Side-chain replacements in a minibinder against a HicB family antitoxin

The starting design was a minibinder of 66 residues, modelled with its first helix and first strand lying against the C-terminal region of a bacterial HicB family antitoxin.

Target sequence: MSSRSGKFVLRIPADMHESLSAMARSKKLSLNQLCVSLLADGLKAKVQDPEPAFFEDLRALSLQLKKHFGPTLCGTALFGSYATGDATSASDIDLLIVLNRGTPIERSLYKWWDDNVIWYEGATLNPHFVNIPDDAERAGGLWLEVATAGRILYESGSALTDLFKKIKELIDEGRVRRYTSNGHSYWIWR

Starting binder sequence: MSVEEYADEWAEEQIMENFSSKDKPLLNIRLTVEKNSDGSYTAILKVKYYYEPEWDEFTTTFTLEQ

Predicted complex (target, then binder):
Amino acid sequence: MSSRSGKFVLRIPADMHESLSAMARSKKLSLNQLCVSLLADGLKAKVQDPEPAFFEDLRALSLQLKKHFGPTLCGTALFGSYATGDATSASDIDLLIVLNRGTPIERSLYKWWDDNVIWYEGATLNPHFVNIPDDAERAGGLWLEVATAGRILYESGSALTDLFKKIKELIDEGRVRRYTSNGHSYWIWR
Amino acid sequence: MSVEEYADEWAEEQIMENFSSKDKPLLNIRLTVEKNSDGSYTAILKVKYYYEPEWDEFTTTFTLEQ
């Protein structure tokens, strides 16, 4: 009915008002500028921990993938902001789909996904098709991130669990290290 | 500054200068440091891009004071 304006009344405790005023002075911002910045940051705030139904839906999808790929599917894992708890309303759900060695990773896999996978709950589901690496020392940066901060959804036997354990051992031994520079993360094998 | 710290800073410069946010996604990065017979050190940075069969290689030679 009514259009929304950019102006409304917000009542806050007096000590909160004092803290905001002090912070605004420290940052050389007006009170209004500071509050807009904090509200903008809050709108990007991570989503609450996903509901159990969210994980059950991802597990059901993983079983659908197993039916399609059969023995070729080594496993699936959730990674990215939904796995680390940093997801915002703008974040995609990052899903790792692990196929056995020698399986071609071609555009046809992504076309099959687009044509066959239905997902309409929450954020967009972003698939990442990969081959399981020959061994832990050949793991690239994506594998290192998933091993350290990901969550296994499905695996054939213990294929991903065993690989991730070996990767973590190599990290603990200092054979590979994570670096962050200018907001970018990367991993260097030593 | 240690040998390792020098090599890490040099490697960061190469990665940020040549690879950050570019069209070629990085698959893997390896850094080794070798001590030369004259007491200097050689750092070798190898970078594998996702869709290329070959590794790119960067080298530098340096010495540490004292």

Along the binder's helix, E4, D8 and E12 made polar contacts with the target's R177, Y179, S181 and R190, while I15 and M16 rested against its Y186. The binder's strand, from L27 to L31, formed backbone hydrogen bonds with the target's G141 and W189. All structures and outcomes here were computed by prediction rather than measured. Each variant was built on the best design so far, called the template, and compared with it.

The first variant combined I to L at position 29 with R to A at position 30, and was predicted to be a weaker binder than the template. Both positions lay in the binder's first strand. I29 had packed against the target's Y186 and I188 and shared a backbone hydrogen bond with W189, while R30 had lain against W189 and bonded to the backbone of E137. The variant could not be placed reliably on the target. Leucine branches differently from isoleucine and alanine lacks arginine's reach, so either might have been responsible.

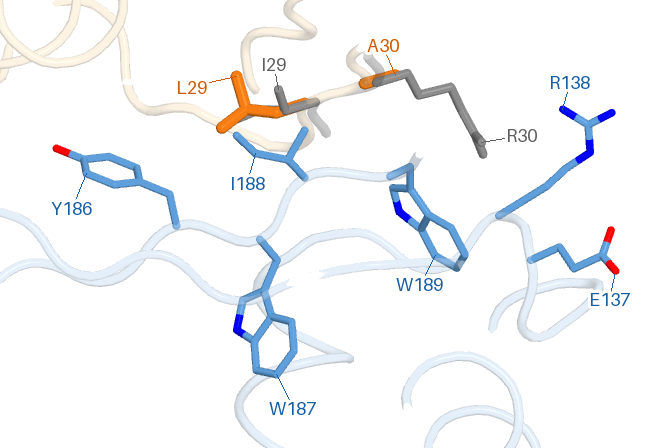
I to L at position 29 and R to A at position 30, near the target's E137, Y186, I188 and W189, with old side chains gray, new ones orange and target residues blue. The close-ups each come from a single predicted structure, whose polar contacts are dashed; only those that persist from model to model count as bonds in the text.

In terms of predicted binding, I to F at position 29 was a step backward from the template. Again no dependable bound arrangement emerged. Isoleucine branches close to the backbone and is well suited to strands, and the space beside the target's Y186 and I188 probably fitted that compact shape better than an aromatic ring. I29 was retained.

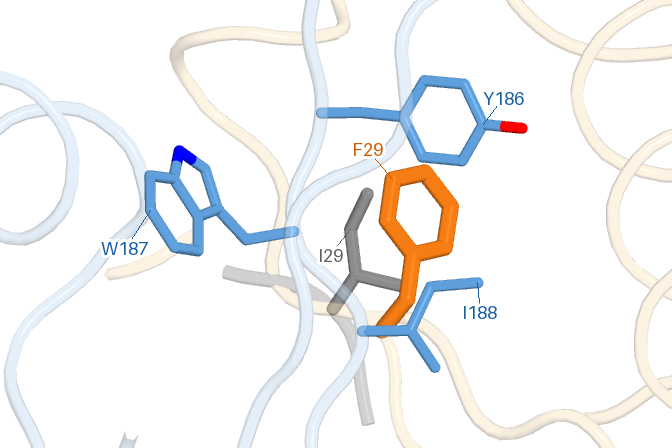
I to F at position 29, beside the target's Y186, W187 and I188.

Replacing Y with E at position 50 yielded a binder expected to grip the target more firmly than the template did. The tyrosine, in a binder loop, had only grazed the target's V130, and the glutamate made no consistent contact in this variant. The contacts therefore did not account for the gain. The variant became the template.

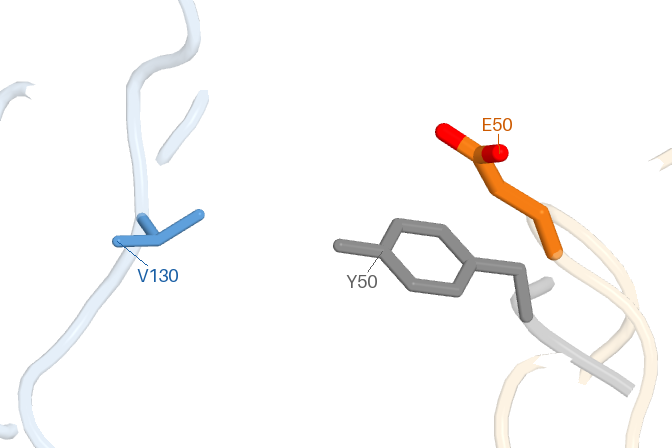
Y to E at position 50, with the target's V130.

The variant with F in place of D at position 8 was a weaker binder in the prediction. The aspartate, on the binder's helix, had formed a salt bridge with the target's R190. Phenylalanine packed against Y179 and I188 instead, but the binder shifted, losing the packing of its E12 and M16 on the target's S181 and of M16 on Y186. The new hydrophobic contact apparently did not repay the lost charge pair and the displacement, and D8 stayed.

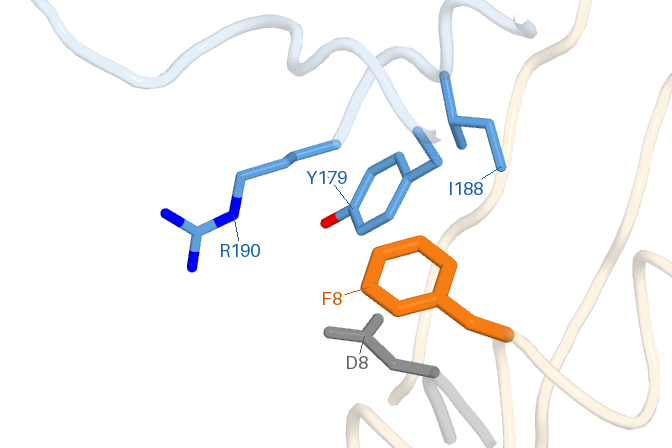
D to F at position 8, among the target's Y179, I188 and R190.

For computed binding, I to W at position 15 was a large step backward. I15 had reached from the binder's helix to the target's Y186, and with tryptophan there the binder had no convincing placement. The much larger side chain may have been impossible to accommodate between the helix and the target's strand. The template was unchanged.

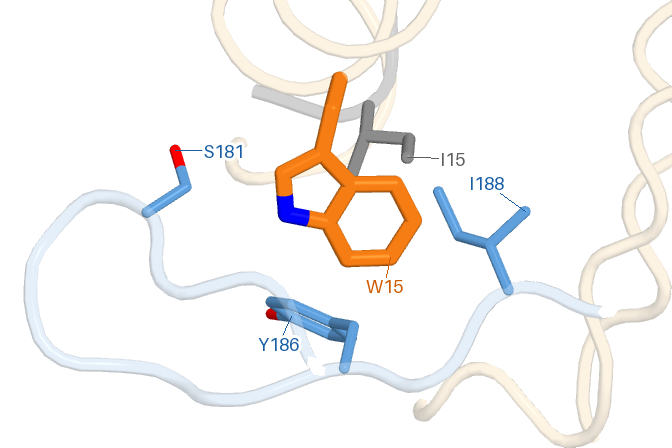
I to W at position 15, near the target's S181, Y186 and I188.

Changing F to Y at position 19 gave a binder predicted to hold the target far more firmly. The phenylalanine, in the loop after the binder's helix, had packed against the target's H184, whereas the tyrosine had no lasting contact. Elsewhere, the binder's S21 came to rest on H184 and its N28 gained a hydrogen bond to the backbone of the target's R138, although M16 lost its packing on S181 and Y186. The added hydroxyl may have acted indirectly, by favoring a different arrangement of the loop. This variant became the template.

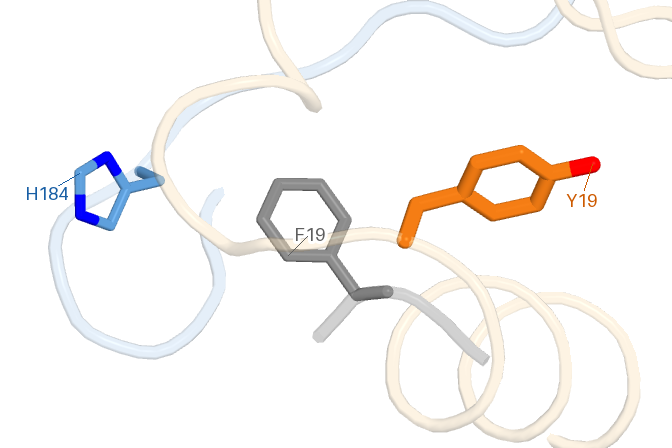
F to Y at position 19, with the target's H184.

The variant carrying N to D at position 28 was modelled as a much weaker binder than the template. Aspartate kept this strand position against the target's G140 but lost the hydrogen bond to the backbone of R138. Asparagine's amide can donate to a backbone carbonyl, which a charged carboxylate cannot do. The binder's E12 also lost its hydrogen bond to S181, and S21 its contact with H184, so the cost in this template may have been spread across the interface. The replacement was set aside.

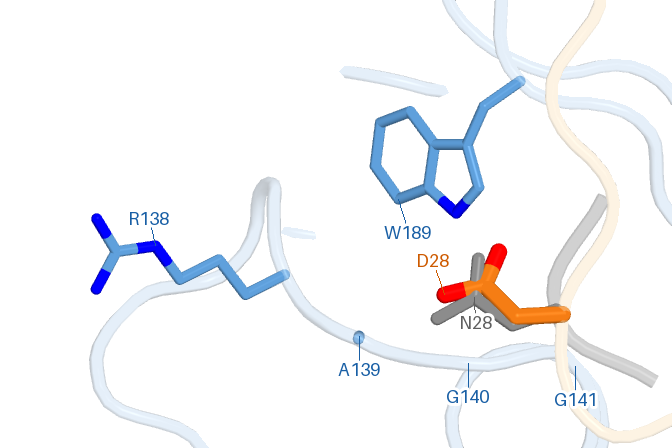
N to D at position 28, near the target's R138, G140 and W189.

In predicted binding, E to T at position 4 together with L to I at position 31 was a setback. On the binder's helix, E4 had formed a salt bridge with the target's R177, while the short, neutral threonine only brushed R190. On the strand, isoleucine preserved the packing on I188 and the backbone bond with W189, and added contact with R190. The missing salt bridge was a plausible cause, but the replacements were not tested separately. Neither was kept.

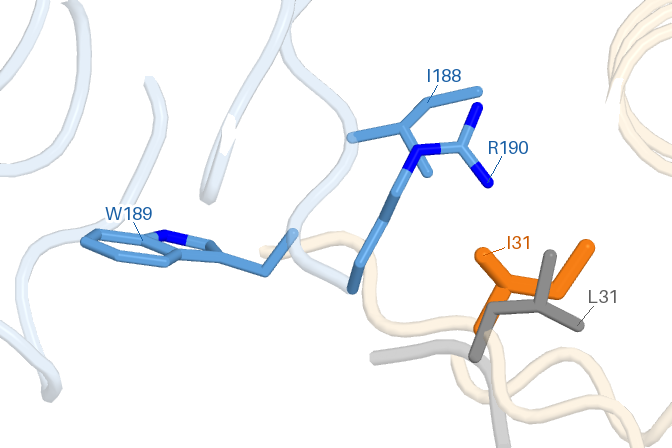
L to I at position 31, beside the target's I188, W189 and R190.

Replacing L with G at position 26 produced a binder expected to grip about as firmly as the template. The leucine, in the loop before the binder's first strand, had made no regular contact, and glycine only skimmed the target's G141 and L142. The side chain seemed to contribute little, and the template stayed as it was.

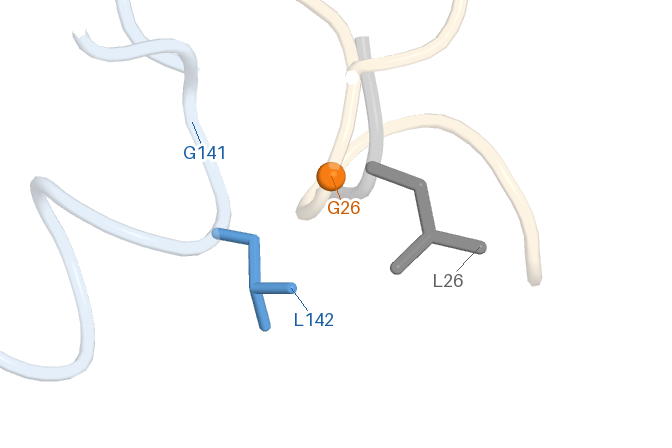
L to G at position 26, near the target's G141 and L142.

The variant with I to L at position 15 and L to Y at position 31 was predicted to be a far weaker binder. L15 still lay against the target's Y186. Y31 kept the contacts with I188 and W189, and also packed against R190 and formed a hydrogen bond with it. These contacts offered no explanation for the loss, which could not be assigned to either replacement. Both were discarded.

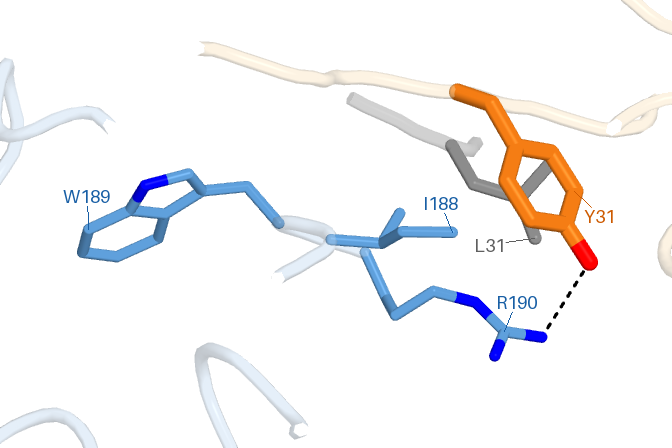
L to Y at position 31, beside the target's I188, W189 and R190.

In terms of modelled binding, K to L at position 24 with N to D at position 28 was an improvement over the template. The lysine, in a binder loop, had packed against the target's Y186, and leucine reached both Y186 and H184. The binder's M16 regained its packing on S181 and Y186, while D28 again stayed against G140 without the bond to R138. Because the aspartate alone had fared badly on this same template, the leucine accounted for the reversal, probably by offering the target's rings a better nonpolar surface. Whether the aspartate helped in its company remained unknown. Both replacements were carried forward.

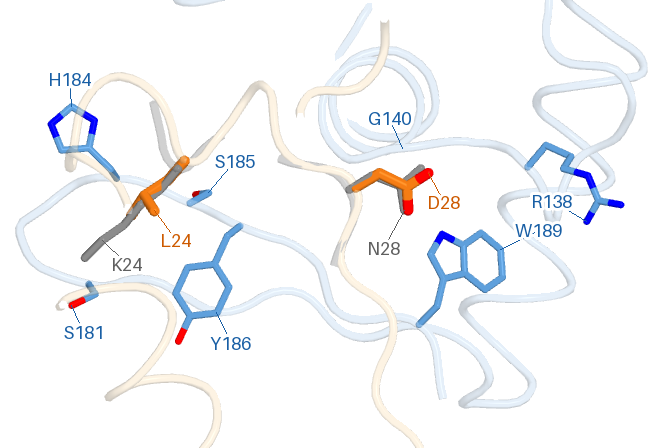
K to L at position 24 and N to D at position 28, with the target's R138, G140, H184 and Y186.

Replacing M with Q at position 1 and Q with M at position 14 yielded a binder with about the same predicted grip as the template. Neither the binder's N-terminal residue nor this helix position engaged the target consistently, before or after, which fitted the lack of effect. The pair was not adopted.

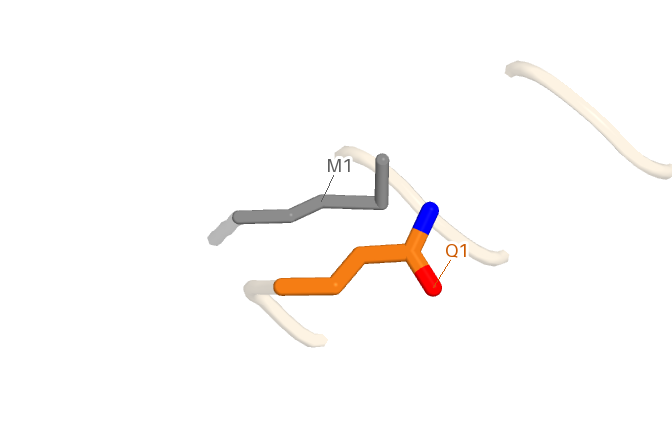
M to Q at position 1, with no target residue close enough to be drawn.

The variant combining L to G at position 26 with S to T at position 40 was computed to be a stronger binder than the template. Neither position, one in a loop and the other in the binder's second strand, had a stable contact before or after, so the contacts left the gain unexplained. Glycine allows unusual loop angles and threonine favors strands, which might have helped the binder's own fold. Glycine alone had made little difference, but on an earlier template, so neither replacement could take the credit. Both entered the template.

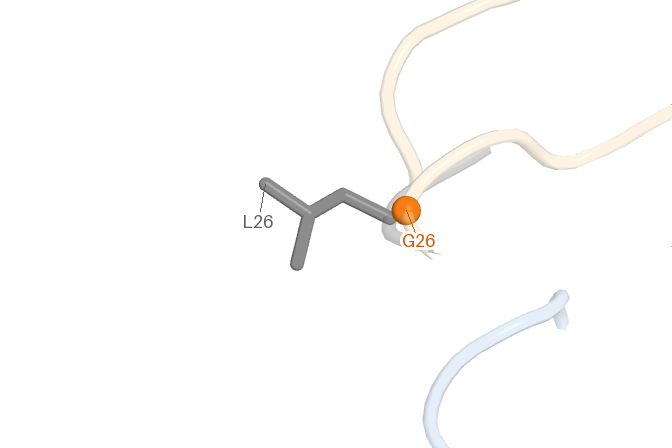
L to G at position 26, with no target residue near enough to be shown.

For predicted binding, E to Q at position 50 was a step backward. In the template as it now stood, the binder's E50 formed hydrogen bonds with the backbone of the target's G140, G141 and L142, and packed against G140 and L142. Glutamine bonded to the backbone of R138 and G140 instead, and the binder's R30 lost its bond to the backbone of A139. A carboxylate can accept hydrogen bonds from a run of backbone NH groups, as often occurs at the start of a helix, and the neutral amide was probably a poorer match. E50 was kept.

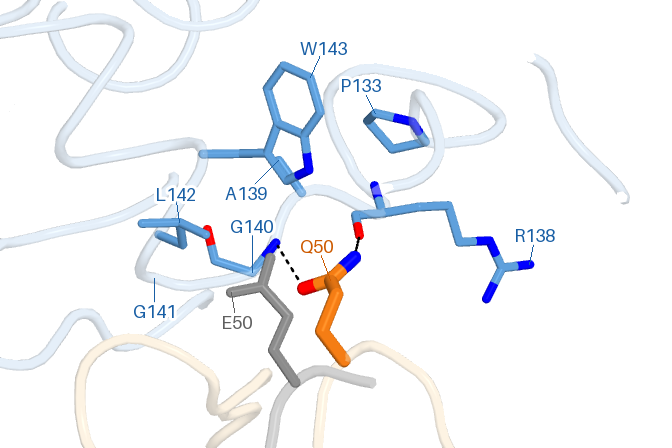
E to Q at position 50, beside the target's R138, A139, G140, G141 and L142.

Changing P to H at position 25 gave a binder expected to hold the target about as firmly as the template. This loop residue bonded to the target's L142 through its backbone, and histidine preserved that bond. The binder's E12 gained packing on S181 and its Y51 a hydrogen bond to the backbone of N131, while L24 lost contact with H184. These shifts may have offset one another, and proline remained.

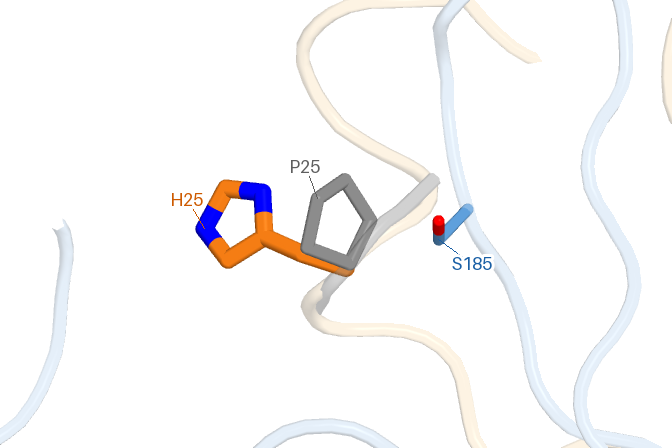
P to H at position 25, with the target's S185.

The best design was thus the last template, which was predicted to bind far more strongly than the starting design and had a confidently modelled interface. It carried F to Y at position 19, K to L at position 24, L to G at position 26, N to D at position 28, S to T at position 40 and Y to E at position 50.

Final binder sequence: MSVEEYADEWAEEQIMENYSSKDLPGLDIRLTVEKNSDGTYTAILKVKYEYEPEWDEFTTTFTLEQ

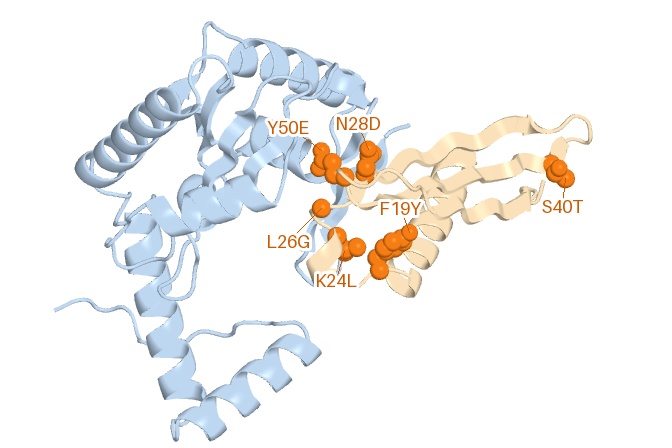
The whole final complex, with the target pale blue, the binder pale orange and the side chains that differ from the start as orange spheres.

Against this target, the predictions favored a binder strand making backbone hydrogen bonds with G141 and W189, supported by aliphatic side chains around the target's H184, Y186 and I188. These were the binder's I15, M16, L24, I29 and L31, with R30 lying against W189. They favored acidic residues at binder position 8, facing the target's R190, and at position 50, facing the backbone from G140 to L142. Tyrosine was preferred to phenylalanine at position 19, despite having no steady contact of its own. The replacements to avoid were bulky aromatics at binder positions 8, 15 and 29, glutamine at position 50, and aspartate at position 28 without leucine at position 24.